An antibody Fv against a PAS domain from Emiliania huxleyi

The binder covers a patch of loops, flanked by short stretches of helix and strand, on a PAS domain-containing protein from Emiliania huxleyi. This surface mixes hydrophobic side chains, charged groups and exposed backbone. All structures here are predicted, and every outcome is computed from their interfaces rather than measured.

Target sequence: MASIVLDQGERIVAVNSAWTRLCGFSANEALGSSPKLLQGPKTDTREARAFAEACRLGSASTTLTNYRKDGSPFTHRIRSRRVLDASGRVYYLSEGREVHGGPAGR

Starting binder, heavy and light chains: VH: EVQLQQSGADLVKPGASVKLSCTASGFTVSSYFIHWVKQRPEQGLEWIGRIYTAEGDIKYDPKFQGKATITTDTSSNTAYLQLSSLTSEDTAVYYCASGVGIPHLGMRYWGQGTSVTVSS VL: DIQMTQSPASLSASVGETVTITCRASGNVDFFVAWYQQKQGKSPQLLVYSASKLADGVPSRFSGSGSGTQYSLKINSLQPEDFGSYYCQHVDWEPSTFGGGTKLEIK

Numbering runs sequentially along each chain, without an antibody scheme. At the start, heavy I102, H104 and L105 gather around target F25, L37 and K69, while heavy Y52 meets target D70 and G71. Light D30 forms a salt bridge with target K36, light F32 rests against target K36 and L37, and light W93 lies along target Q39 to P41. Each step changes the running best, initially this design, and is compared with it.

What happens with D to W at position 57 of the heavy chain, together with S to T at position 50 of the light chain? The pair is predicted to be deleterious. In CDR-H2, tryptophan leans on target P41, which aspartate only grazed, and in CDR-L2, threonine brushes target S33 and L37. Light F31 gains target S34, but heavy Y52 loses its packing against target G71. Neither change can be blamed alone, and both are dropped.

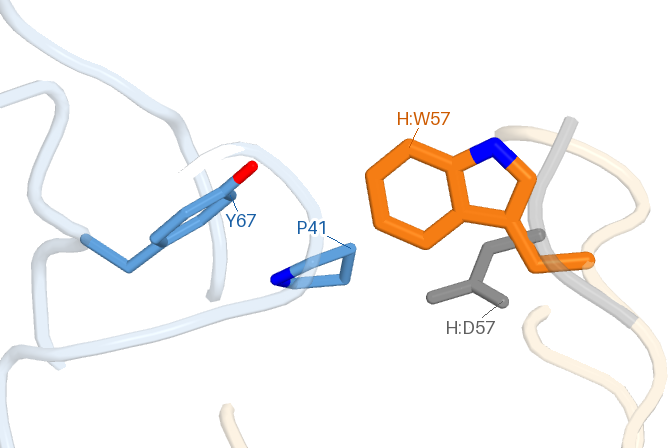
Heavy D to W at position 57 near target P41 and Y67, with the old side chain gray, the new one orange and target residues blue. Each close-up shows one of several predicted models, with close polar atoms joined by dashes; the description keeps to bonds found in a majority of the models.

How does I to D at position 102, in heavy CDR-H3, fare? Computed binding goes down. Aspartate keeps the backbone hydrogen bond to target K69 and the contact with F25, but gives up isoleucine's packing against target L37 and K69. Despite contacts gained elsewhere, a charge seems poorly suited to these hydrophobic surroundings, and isoleucine stays.

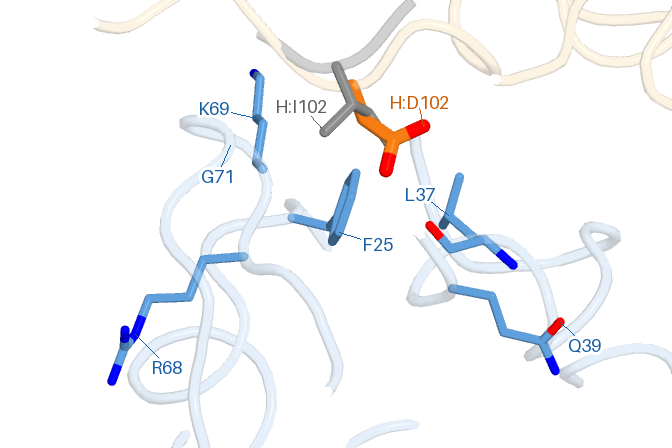
Heavy I to D at position 102, with target F25, L37 and K69.

What about F to N at position 32, in light CDR-L1? This change is predicted to be strongly deleterious. Phenylalanine lies against target K36 and L37, whereas with asparagine the complex cannot be placed reliably. A small polar group probably cannot replace the ring's hydrophobic surface, so the change is discarded.

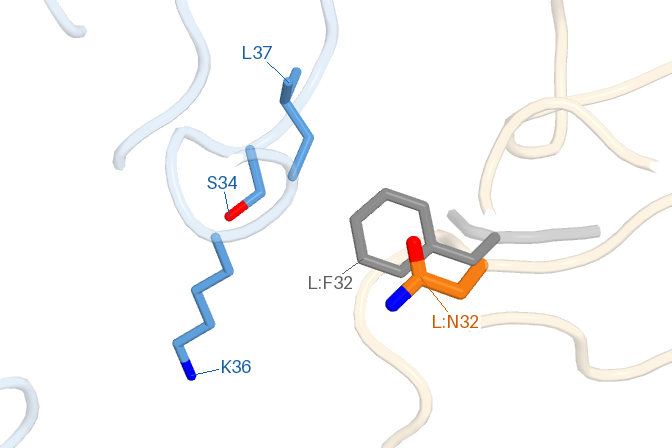
Light F to N at position 32, with target S34, K36 and L37.

Now take two heavy changes, A to R at position 54 and I to V at position 102. What follows? Computed binding goes up sharply. Where alanine in CDR-H2 made no lasting contact, arginine forms a salt bridge with target D70 and a hydrogen bond to its backbone. Valine lets go of target L37 but keeps F25, K69 and the backbone bond to K69. Heavy H104 now bonds to the backbone of target L37, while heavy V100 and light W93 gain target K69 and G71, respectively. Charge pairing and a snugger loop could each contribute, but the credit cannot be divided. Both changes enter the running best.

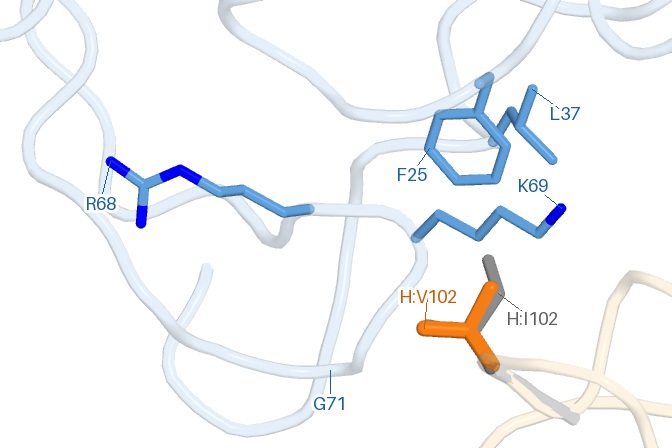
Heavy I to V at position 102, with target F25, L37 and K69.

What does Y to R at position 32, in heavy CDR-H1, do? It is predicted to be beneficial. Neither residue touches the target consistently, so the contacts offer no explanation. Arginine is carried forward.

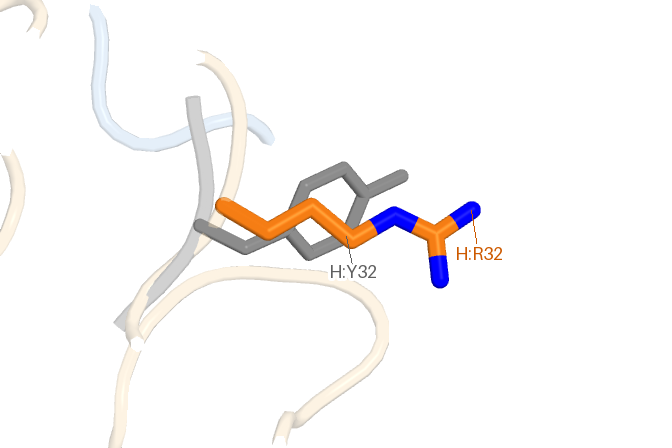
Heavy Y to R at position 32, with no target residue close enough to draw.

Which way does H to R at position 104, in heavy CDR-H3, move the design? Computed binding goes down. Arginine retains histidine's contact with target L37, reaches K36 and hydrogen bonds to the backbone of target K36 and Q39. Heavy R54 and E55 also gain contacts, though light Y49 loses target E29. A positive charge beside target K36 may cost more than the new bonds repay. Histidine remains.

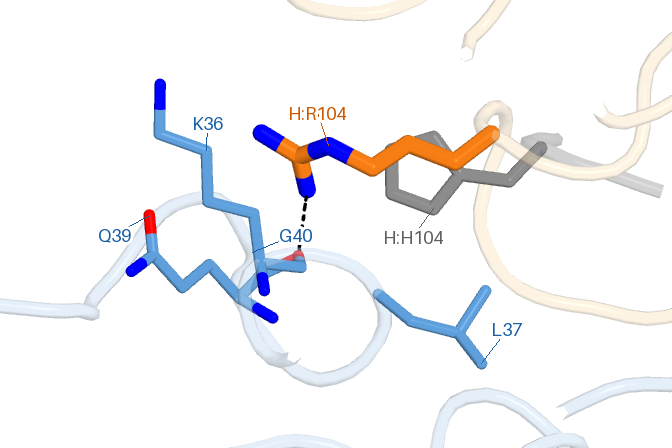
Heavy H to R at position 104, with target K36, L37 and Q39.

And L to I at position 105, in the same loop? The prediction is strongly deleterious. Both isomers touch target F25 and K69, so the contacts do not account for the drop. Isoleucine branches closer to the backbone, which may disturb the fit or the loop's shape. Leucine is kept.

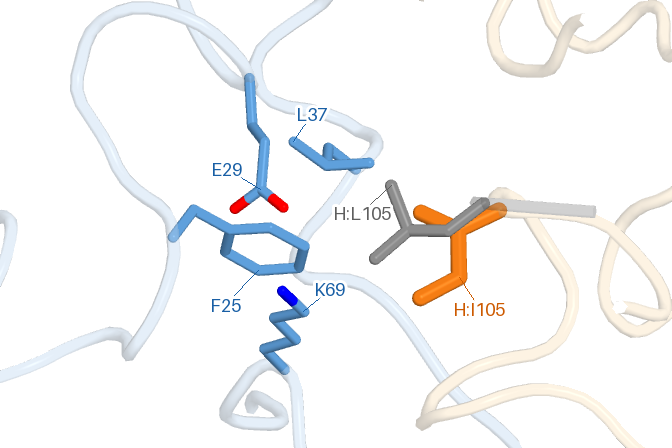
Heavy L to I at position 105, with target F25 and K69.

What comes of G to T at position 101, also in heavy CDR-H3? Computed binding goes down steeply. Glycine only skims target K69, while threonine presses against D70 and hydrogen bonds to the backbone of both. However, heavy V102 loses its backbone bond to target K69, heavy L105 loses that residue too, and light Y49 parts from target E29. The added side chain appears to displace the loop, and glycine stays.

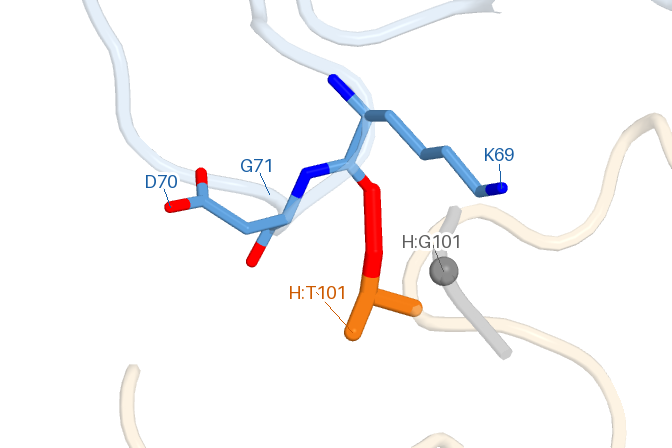
Heavy G to T at position 101, with target K69, D70 and G71.

How does the design respond to L to Y at position 105 of the heavy chain? This is predicted to be highly deleterious. Tyrosine keeps target F25 but trades K69 for E29, and light Y49 loses its own contact with target E29. As with isoleucine, a departure from leucine's shape seems costly, and the change is set aside.

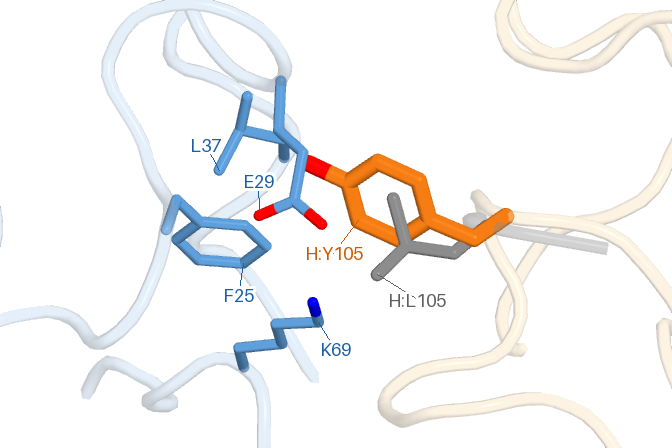
Heavy L to Y at position 105, with target F25, E29 and K69.

What is the effect of K to H at position 53, in light CDR-L2? It is predicted to be neutral. Histidine preserves lysine's hydrogen bonds to the backbone of target N28 and L31 and adds one to E29, while its packing shifts from target N28 to E29, G32 and S33. Either hydrogen bond donor seems to suit this exposed backbone. The running best keeps lysine.

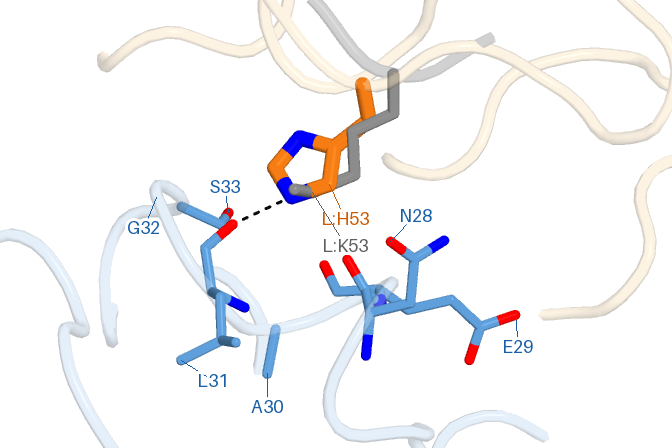
Light K to H at position 53, with target N28, E29 and L31.

Where does F to M at position 33, in heavy CDR-H1, lead? Computed binding is about unchanged. Phenylalanine sits against target G71 and methionine hardly reaches it, suggesting that this contact contributes little. The change is not adopted.

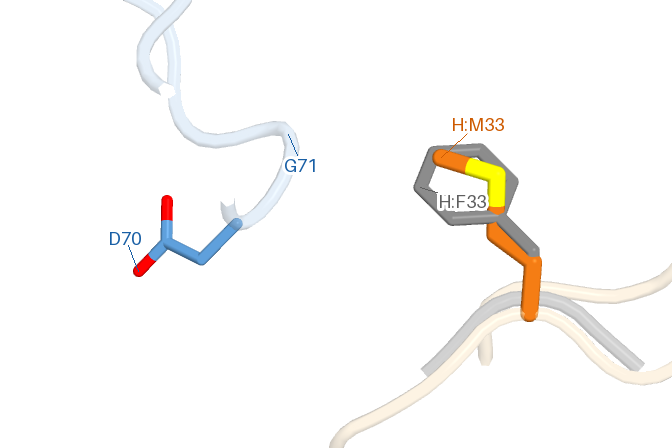
Heavy F to M at position 33, with target D70 and G71.

What happens with E to R at position 94, in light CDR-L3? Computed binding goes up. Neither side chain holds a contact with the target, but the interface shifts: heavy R54 meets target S72, heavy E55 hydrogen bonds to target Y67, and heavy H104 takes over from light W93 in bonding to the backbone of target Q39. The effect is presumably indirect, and arginine joins the running best.

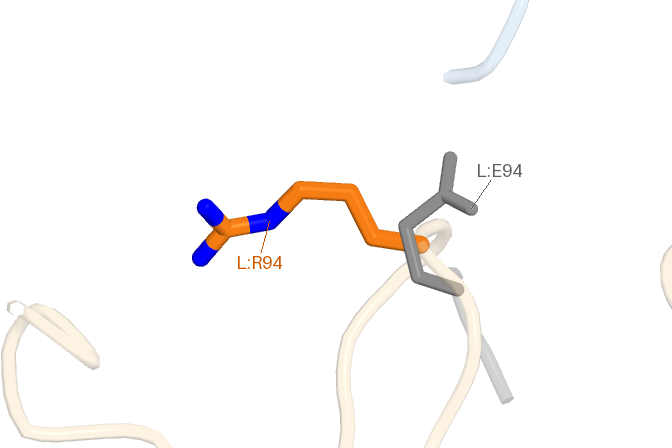
Light E to R at position 94, with no target residue close enough to draw.

How about R to Y at position 54 of the heavy chain? The prediction is neutral. By now arginine bonds to the backbone of target G71 and touches S72, without its earlier salt bridge. Tyrosine exchanges these for contact with target P73. A positive charge therefore seems dispensable here in this design, although arginine is retained.

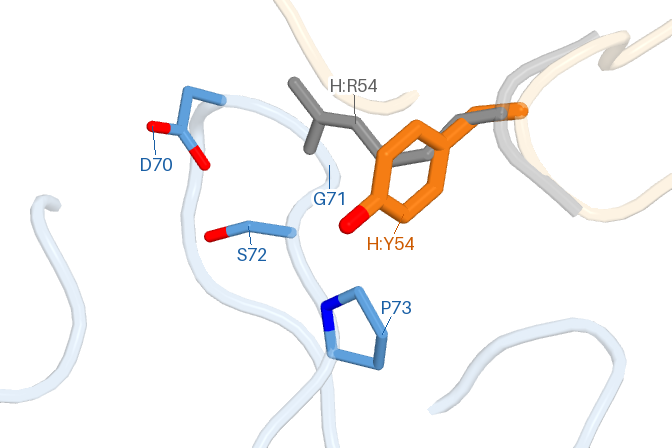
Heavy R to Y at position 54, with target G71, S72 and P73.

What does F to W at position 32 of the light chain bring? It is predicted to be deleterious. Phenylalanine now touches target S34 as well as K36 and L37. Tryptophan keeps only K36 and L37, and heavy H104 loses its bond to target Q39. The larger ring may fit less well, so phenylalanine stays.

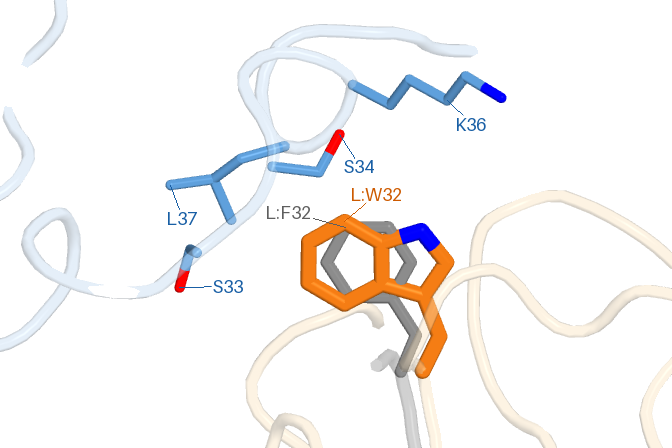
Light F to W at position 32, with target S34, K36 and L37.

What follows from G to E at position 101 of the heavy chain? Computed binding goes down sharply. Glycine lies just within reach of target K69 and D70, but glutamate yields no dependable model of the complex. Together with threonine, this suggests that the loop needs glycine's small size or flexibility. Glutamate is dropped.

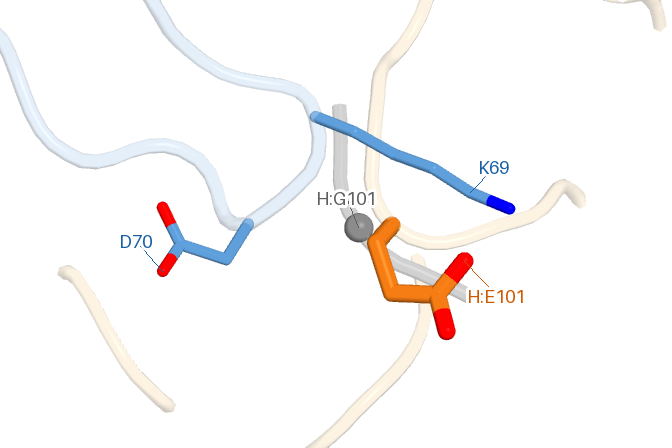
Heavy G to E at position 101, with target K69 and D70.

How does F to H at position 32 of the light chain compare? It is predicted to be strongly deleterious. Histidine loses target S34 and only brushes K36 and L37, although heavy H104 gains a bond to the backbone of target L37. The variants here suggest a need for a nonpolar ring of phenylalanine's size, and the change is not kept.

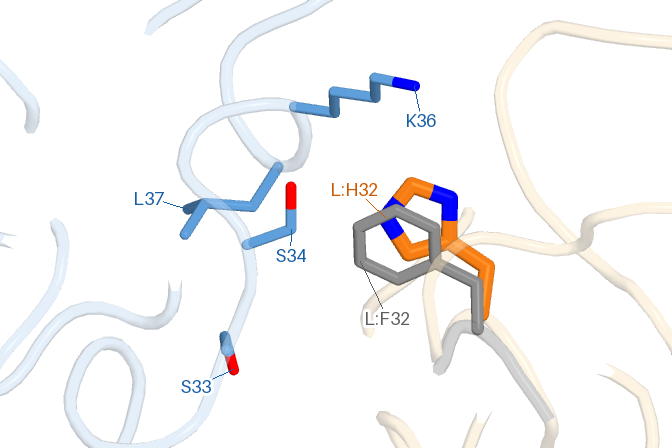
Light F to H at position 32, with target S34, K36 and L37.

What of L to F at position 105 of the heavy chain? Computed binding goes down a long way. Like tyrosine, phenylalanine touches target F25 and E29 and loses K69, so tyrosine's hydroxyl is unlikely to be the main problem. Leucine's particular shape seems to matter, and it stays.

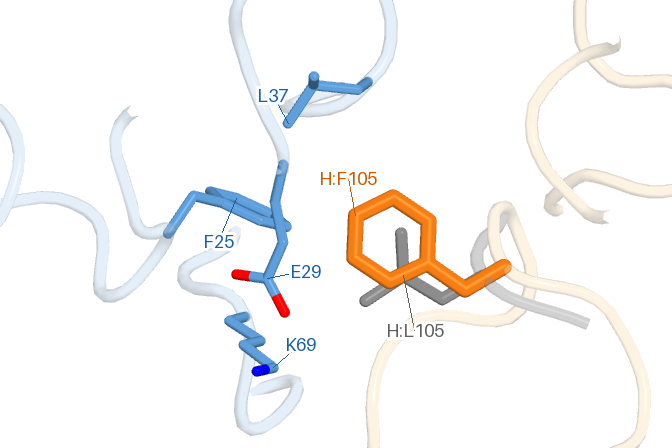
Heavy L to F at position 105, with target F25, E29 and K69.

The overall best design carries heavy Y to R at position 32, A to R at position 54 and I to V at position 102, plus light E to R at position 94. Its computed binding is far above that of the start, and its interface is predicted with confidence.

Final binder: VH: EVQLQQSGADLVKPGASVKLSCTASGFTVSSRFIHWVKQRPEQGLEWIGRIYTREGDIKYDPKFQGKATITTDTSSNTAYLQLSSLTSEDTAVYYCASGVGVPHLGMRYWGQGTSVTVSS VL: DIQMTQSPASLSASVGETVTITCRASGNVDFFVAWYQQKQGKSPQLLVYSASKLADGVPSRFSGSGSGTQYSLKINSLQPEDFGSYYCQHVDWRPSTFGGGTKLEIK

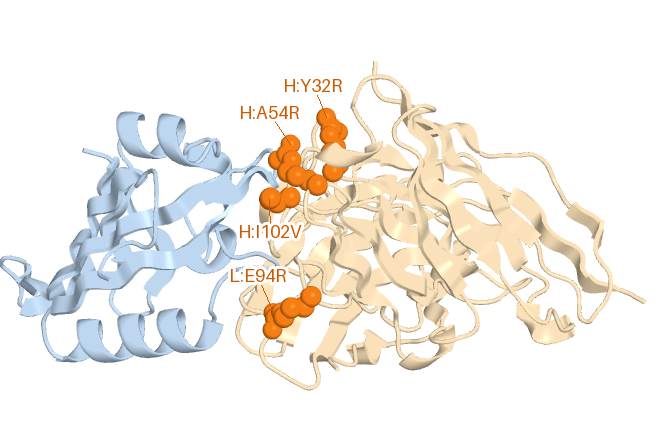
The whole final complex, with the target pale blue, the binder pale orange and side chains that differ from the start as orange spheres.

For this target, the predictions favor a closely fitted hydrophobic core. Heavy position 102 suits valine or isoleucine against target F25 and K69, with a backbone bond to K69. Heavy 105 wants leucine against the same pair, heavy 101 wants glycine, and heavy 104 prefers histidine to arginine beside target L37. Light 32 wants phenylalanine against target S34, K36 and L37. Light D30, light W93 and heavy Y52 also carry contacts, though their replacement is untested.

The edges appear more forgiving, accepting lysine or histidine at light 53, phenylalanine or methionine at heavy 33, and arginine or tyrosine at heavy 54. Arginine is favored at heavy 32 and light 94 without direct contact. The predictions argue against aspartate at heavy 102, a side chain at heavy 101, isoleucine or aromatic rings at heavy 105, and polar or larger residues at light 32. They also warn against chasing new hydrogen bonds at the expense of the core's fit.